# Nanobody design against the cobalamin biosynthesis protein CbiX

Target, CbiX from Planctomycetia (possibly a single domain): MTATNAILLIAHGSRRAEANADLNHLAEQIRQRGRYAIVETAYLELAEPDIETGGVRCVERGASQVTLLPYFLSPGVHVREDLIEARETLSKRFPEVAFRVAEPLGRHPLLIDIVEQRAQECEAVEPAHS

Starting nanobody, numbered sequentially along the chain: EVQLLESGGGLVQPGGSLRLSCAASGRTDSIKRMGWFRQAPGKGREFVATIWWSSGGTYYGDSVKGRFTISRDNSKNTAYLQMNSLRAEDTAVYYCAAAERRWRARESEDGYDYWGQGTQVTVSS

Predicted starting complex, target first:
């Protein structure tokens, strides 16, 4: 049987709607690539939905494997513990679905390219002079 | 173990205000989020509001947004629900709830580990 893989993108959550919208934009971009049929977003606090609800949505949409993917550069120990506990809770609720916690963005090699590109963009802008 | 004790319920006129309190005791260091639910006669429990204990962030049910405010006082291990612009449909038993994990479902009873006994709020002329 072919596995149906979902990504649950997880961020901290913010009162600022613009900050939360960035994660939704990323989810839509990943969906458009077509490599993952199910891409959902969830938040630790404040923004909808919570991680538990987000995980359930992945399963209801037909996922047989769900990756809890922390959209964090360097999550603290408490965030890591939260994600492990969420995986265990969701696994208990849906024993025929595989839940996994991905590594955070951290030291991923592609971040080097992103940092250099952002610096180069700034260098292309004329500095102010008087 | 955590014990929750609600207070502040009572009778109030439409348009009036009331403030509920929920004092937590026992292993209060395990609390990461507190919230309020309500139950009108013949209905299930409806989510009202929740507050994240450390950050102070809040989240509200649609029916009370803009009229109710949840807050907390960490030094007293107490959550508060300020209810303004009360309506007849706000009549219910209000239950305090607490969760040991911040990431649990916010609007579902299953997302909360501890419950108070409830306090009656009646909005009537």
């Amino acid at each position: 049987m072919t596995a149906t893989n979902a990504i649950l993108l997880i961020a901290h959550g913010s009162r600022r709607a613009e900050a939360n919208a960035d994660l939704n934009h990323l989810a839509e971009q990943i969906r458009q690539r077509g490599r993952y049929a199910i891409v959902e977003t969830a938040y630790l606090e404040l923004a909808e939905p919570d991680i538990e609800t987000g995980g359930v949505r992945c399963v209801e949409r037909g996922a047989s494997q769900v990756t809890l993917l922390p959209y964090f550069l360097s999550p603290g120990v408490h965030v890591r513990e939260d994600l492990i506990e969420a995986r265990e809770t969701l696994s208990k609720r849906f024993p025929e679905v595989a839940f996994r916690v991905a590594e955070p963005l951290g030291r991923h090699p592609l971040l080097i390219d992103i940092v250099e590109q952002r610096a180069q963009e700034c260098e292309a802008v004329e500095p102010a002079h008087s | 173990e955590v014990q929750l004790l609600e207070s502040g319920g009572g009778l109030v006129q439409p348009g009036g205000s009331l403030r509920l309190s929920c004092a937590a005791s026992g292993r209060t260091d395990s609390i990461k989020r507190m919230g309020w639910f309500r139950q009108a006669p013949g209905k299930g429990r409806e989510f009202v509001a929740t507050i994240w204990w450390s950050s102070g962030g809040t989240y509200y049910g649609d029916s009370v947004k803009g009229r109710f405010t949840i807050s907390r006082d960490n030094s007293k291990n107490t959550a508060y629900l300020q209810m303004n612009s009360l309506r007849a449909e706000d009549t219910a038993v209000y239950y305090c709830a607490a969760a040991e994990r911040r990431w649990r479902a916010r609007e579902s009873e299953d997302g909360y580990d501890y419950w108070g006994q409830g306090t009656q709020v009646t909005v009537s002329s």

All structures and binding changes described here are computational predictions, not experimental observations.

## CDR2 and the target's loops

Trial 1 introduced Ser55Thr+Gly57Asp in CDR2, a variant expected to bind more weakly than the incumbent, at this point the starting design. Thr55 lost serine's hydrogen bond to target Glu45. Asp57 formed a salt bridge with target Arg15 and packed against Leu46, but also brought negative charge near Glu45. The lost bond or the repulsion may have outweighed the gains.

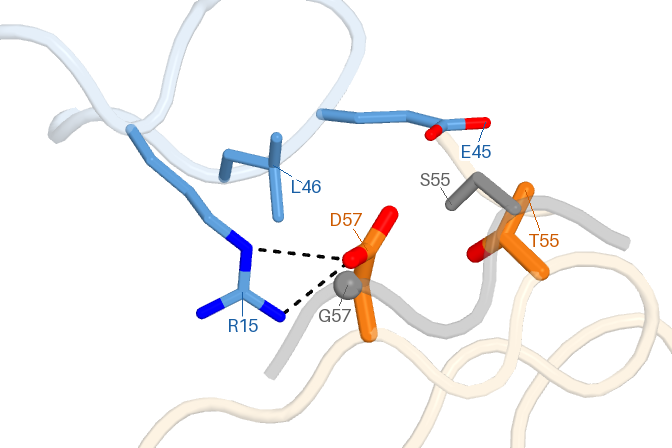
Ser55Thr+Gly57Asp near target Arg15, Glu45 and Leu46, with old side chains gray, new ones orange and target residues blue. Only one of the repeated predictions is pictured each time, with dashes for its possible hydrogen bonds; the description keeps to bonds found in a majority of the models.

## Side chains of CDR3 and CDR2

Trial 2, Trp103Tyr in CDR3, was flagged as probably far looser than the incumbent. The tryptophan had lain against Ile51, Asp82, Glu85, Ala86 and Thr89 on the target's helices. The variant could not be placed reliably, suggesting that a single aromatic ring covers this surface less well than the broad indole.

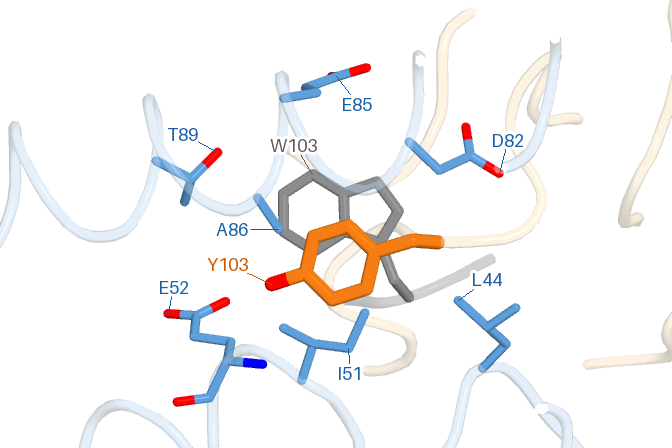
Trp103Tyr with target Ile51, Asp82, Glu85, Ala86 and Thr89 among the surrounding residues.

In trial 3, Gly56Glu in CDR2 left predicted affinity about level with the incumbent's. Glycine had only grazed target Arg15, and glutamate found no lasting partner, so the position seemed peripheral. The starting design stayed.

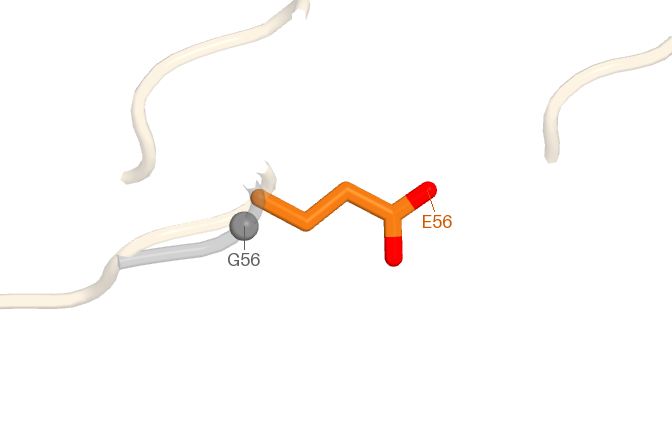
Gly56Glu, with no target residue near enough to be drawn.

For Ser55Tyr+Arg102Phe, trial 4, the model expected binding to fall sharply. Binder Arg102, in CDR3, had bridged the acidic target residues Glu45 and Asp82, while Ser55 hydrogen-bonded to Glu45. No dependable pose emerged. Phenylalanine cannot form salt bridges, although the bulk of Tyr55 may also have mattered.

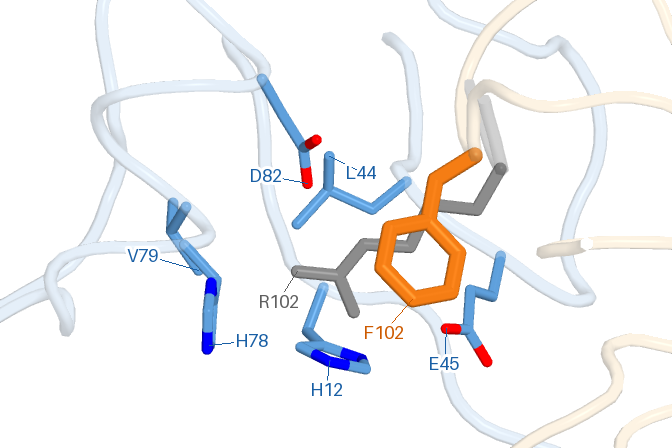
Arg102Phe, laid onto the earlier design's pose, near target Glu45 and Asp82.

Trial 5 tested Tyr59Phe+Arg102Glu, which one would expect to bind much more weakly than the incumbent. Tyr59, in CDR2, had packed against and hydrogen-bonded to target Glu48. Again the binding pose was uncertain. Putting a carboxylate between target Glu45 and Asp82 was a plausible cause, though the trial did not separate the mutations.

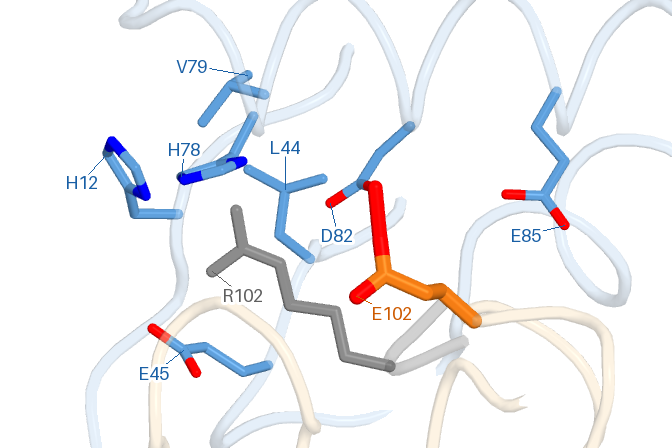
Arg102Glu near target Glu45, Asp82 and Glu85.

## CDR3 along the target's acidic stretch

Trial 6, Ala105Ser+Arg106Tyr, was probably far looser than the incumbent. Ser105 kept the backbone hydrogen bond to target Glu52 but lost alanine's packing there. Arg106 had hydrogen-bonded to the backbone of target Tyr43, Leu46 and Ala47, whereas Tyr106 merely rested against Asp50. Arginine's long, donor-rich side chain suits exposed backbone carbonyls, and its loss may explain much of the drop.

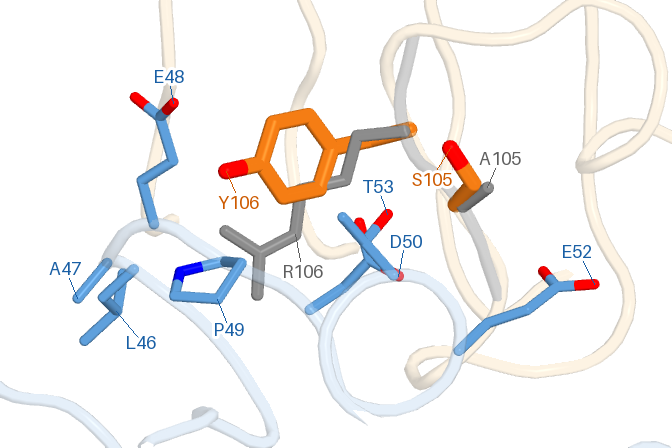
Ala105Ser+Arg106Tyr beside target Leu46 through Asp50, Glu52 and Thr53.

In trial 7, Glu107Gln was a predicted improvement in affinity over the incumbent. Glu107 had sat near the like-charged target Glu48, which the neutral glutamine only brushed. Binder Arg106 traded a bond to the backbone of target Leu46 for one to Leu44, while binder Tyr59 and Ala105 lost hydrogen bonds. Relief of repulsion therefore seemed the likeliest benefit. This variant became the incumbent.

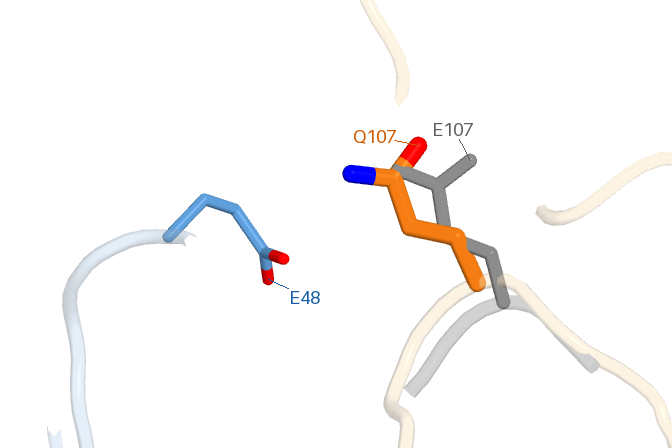
Glu107Gln beside target Glu48.

For Arg104Ala+Gln107His, trial 8, binding was predicted to fall steeply. Ala104 gave up arginine's salt bridge with target Glu52 and scarcely reached Asp50. His107, like glutamine, made only slight contact with target Glu48. Hydrogen bonds gained elsewhere did not compensate. The missing salt bridge was the more evident suspect, but neither mutation was tested alone.

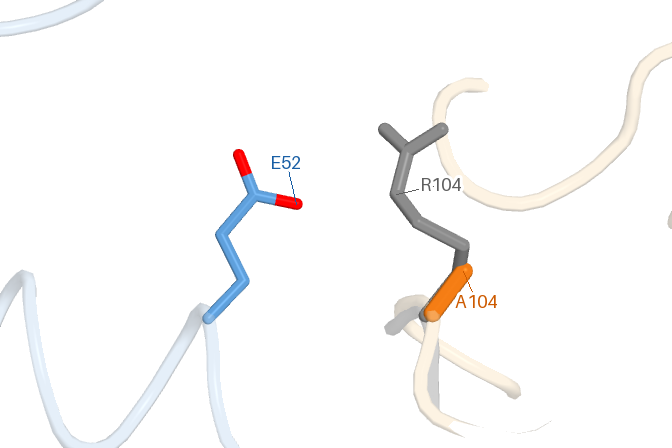
Arg104Ala beside target Glu52.

Trial 9 made Arg106Gly, and one would expect weaker binding than the incumbent's. Glycine offered a backbone hydrogen bond to target Asp50, but lost arginine's bonds to the backbone of Tyr43 and Leu44 and its packing against Glu45 and Asp50. Neighbors found new contacts, yet this single mutation indicated that the arginine side chain itself contributed.

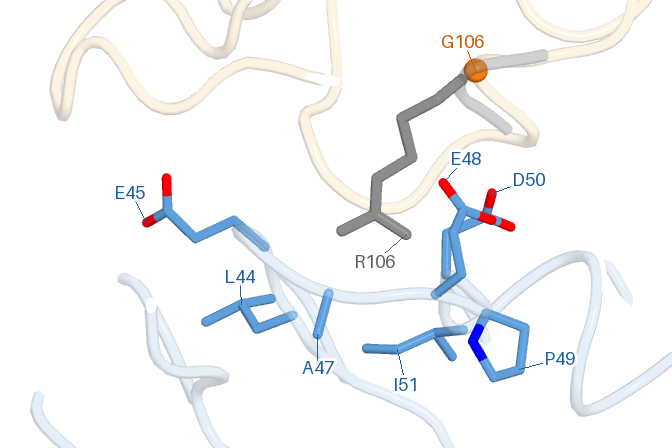
Arg106Gly near target Leu44, Glu45 and Ala47 through Ile51.

## Both CDRs around target Glu45

Trial 10, Trp52Tyr in CDR2, was flagged as probably tighter than the incumbent. Tryptophan had packed against target Glu45 and Leu46, and tyrosine kept only Glu45. However, binder Tyr59 now hydrogen-bonded to the backbone of target Glu45 and Ala47, and binder Ser55 gained a backbone hydrogen bond to target Arg15. The smaller ring may have let CDR2 settle more favorably. The mutation was carried forward.

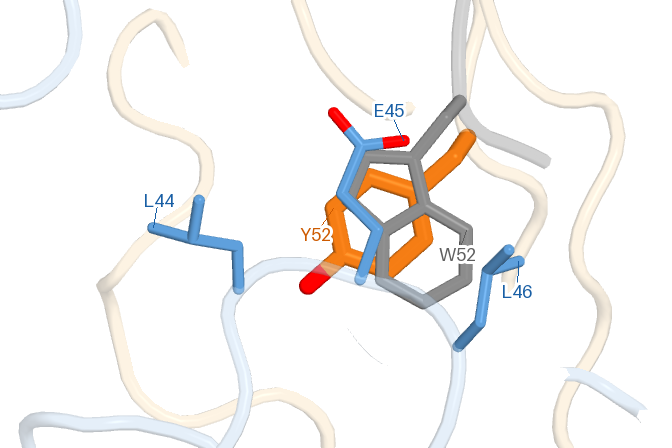
Trp52Tyr beside target Leu44, Glu45 and Leu46.

In trial 11, Arg106Ser brought a large predicted decline in affinity from the incumbent. Serine hydrogen-bonded to target Asp50 but lost arginine's bonds to the backbone of Tyr43 and Ala47, and binder Tyr59 and Arg102 also shed contacts. Like tyrosine and glycine, it apparently could not replace a long side chain anchored on the target's backbone.

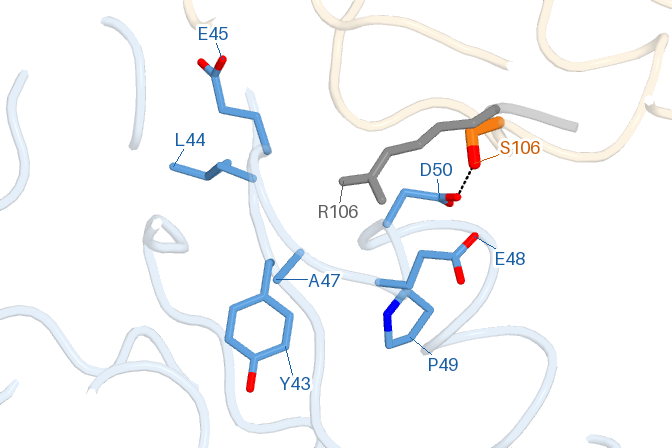
Arg106Ser near target Tyr43, Glu45, Ala47 and Asp50.

For Tyr59Gly, trial 12, the model expected binding to fall. Removing the side chain erased its packing against target Glu48 and its bonds to the backbone of Glu45 and Ala47. Binder Ser55 also lost its bond to target Arg15. The position appeared to need a side chain, though whether the ring or the hydroxyl mattered remained open.

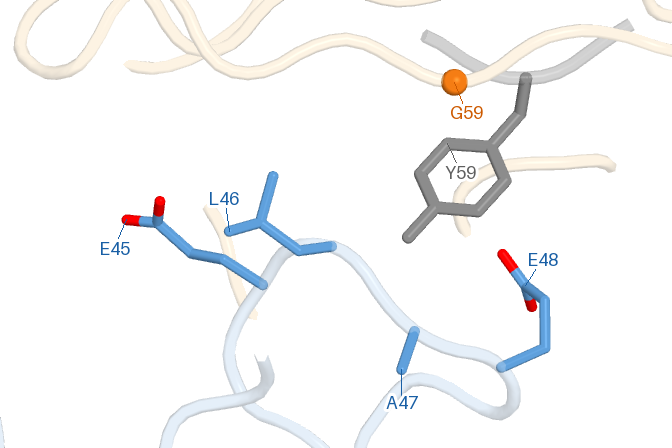
Tyr59Gly facing target Glu45 through Glu48.

## Aromatic contacts with the helices and loop

Trial 13, Tyr52Gly+Trp103Asp, would be expected to bind far more weakly than the incumbent. It removed the ring lying against target Glu45 and replaced the indole with a small acid where target Asp82 and Glu85 had been close by. No trustworthy pose resulted. Lost packing and repulsion were both plausible, and the blame could not be divided.

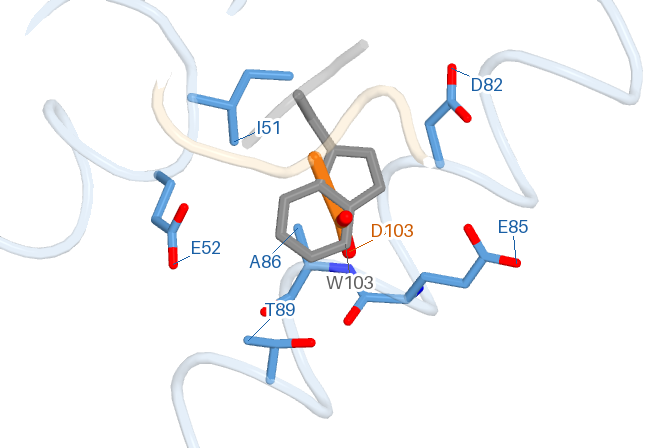
Trp103Asp, laid onto the earlier design's pose, near target Ile51, Glu52, Asp82, Glu85, Ala86 and Thr89.

Trial 14, Tyr59Phe+Ala105Tyr, was probably tighter than the incumbent. Phe59 exchanged tyrosine's hydrogen bonds for packing along target Glu45, Leu46, Ala47 and Glu48. Tyr105 kept the backbone bond to target Glu52, packed against Glu52 and Thr53, and hydrogen-bonded to Arg93. Either could have supplied the gain, and both entered the new incumbent. The tolerance of Phe59 here also pointed toward Arg102Glu as the problem in trial 5.

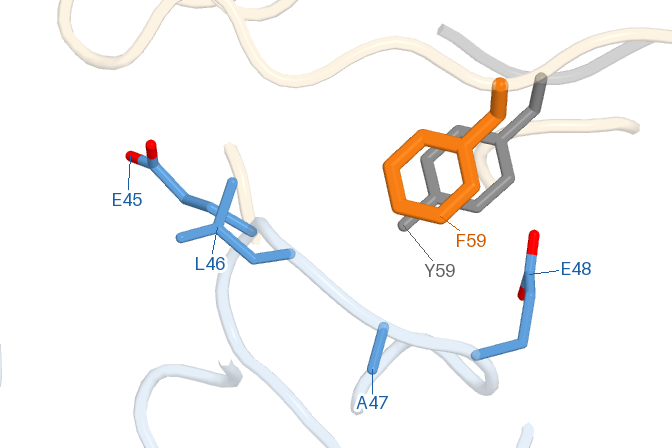
Tyr59Phe facing target Glu45 through Glu48.

## CDR2 beside target Arg15

In trial 15, Ser55Thr showed no real departure from the incumbent's predicted affinity and was not adopted. Threonine preserved serine's hydrogen bond to target Glu45 and the backbone bond to Arg15. This cast suspicion on Gly57Asp in trial 1, although the binder had changed since then.

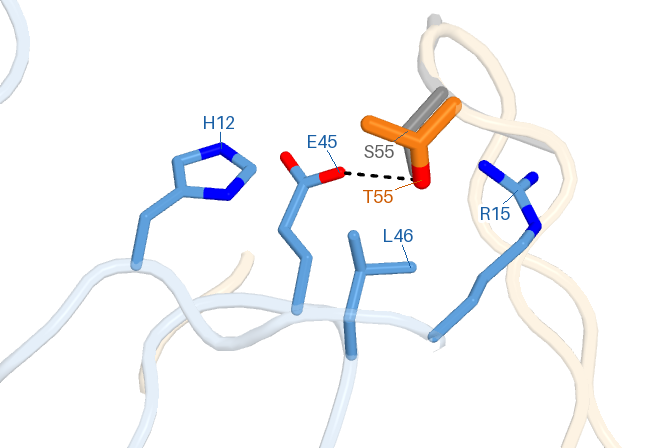
Ser55Thr near target His12, Arg15, Glu45 and Leu46.

For Gly56Glu, trial 16, the model expected binding to hold. Glutamate, like glycine, made only glancing contact with target Arg15. A nearby opposite charge again yielded no salt bridge, and the incumbent stayed.

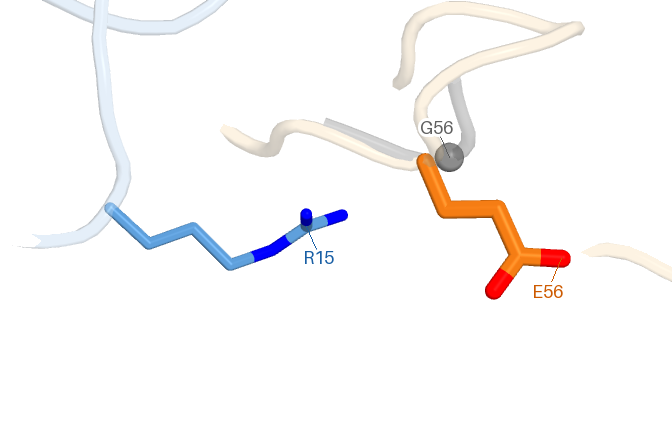
Gly56Glu near target Arg15.

## What the target asks of a binder

The best design came from trial 14. It carried Trp52Tyr+Tyr59Phe+Ala105Tyr+Glu107Gln, had a confidently modelled interface, and was predicted to bind far more tightly than the start.

Final nanobody: EVQLLESGGGLVQPGGSLRLSCAASGRTDSIKRMGWFRQAPGKGREFVATIYWSSGGTFYGDSVKGRFTISRDNSKNTAYLQMNSLRAEDTAVYYCAAAERRWRYRQSEDGYDYWGQGTQVTVSS

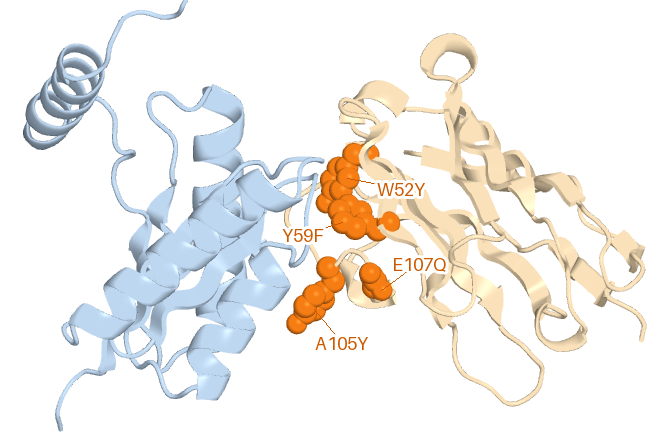
The final complex, with the target pale blue, the binder pale orange and side chains that differ from the start as orange spheres.

The predictions favored an arginine-rich CDR3 against this acidic surface. Binder Arg102 paired with target Glu45 and Asp82, Arg104 with Glu52, and the untested Arg101 with Glu85. Binder Arg106 gripped the backbone of target Tyr43, Leu44 and Ala47 and formed a salt bridge with Glu48. Evidence was most direct for Arg106, since Arg102 and Arg104 were only changed alongside other residues.

They also favored aromatic rings matched to their sites: a broad tryptophan at binder position 103 against the helices, tyrosine rather than tryptophan at 52, and, as a pair, phenylalanine at 59 and tyrosine at 105. Neutral glutamine suited position 107, where it finally hydrogen-bonded to target Glu48. A small hydroxyl side chain served at binder position 55, while 56 accepted glycine or glutamate.

By these predictions, a designer should avoid placing acids near the target's carboxylates, replacing the contacting arginines, shrinking Trp103, or stripping the ring from position 59.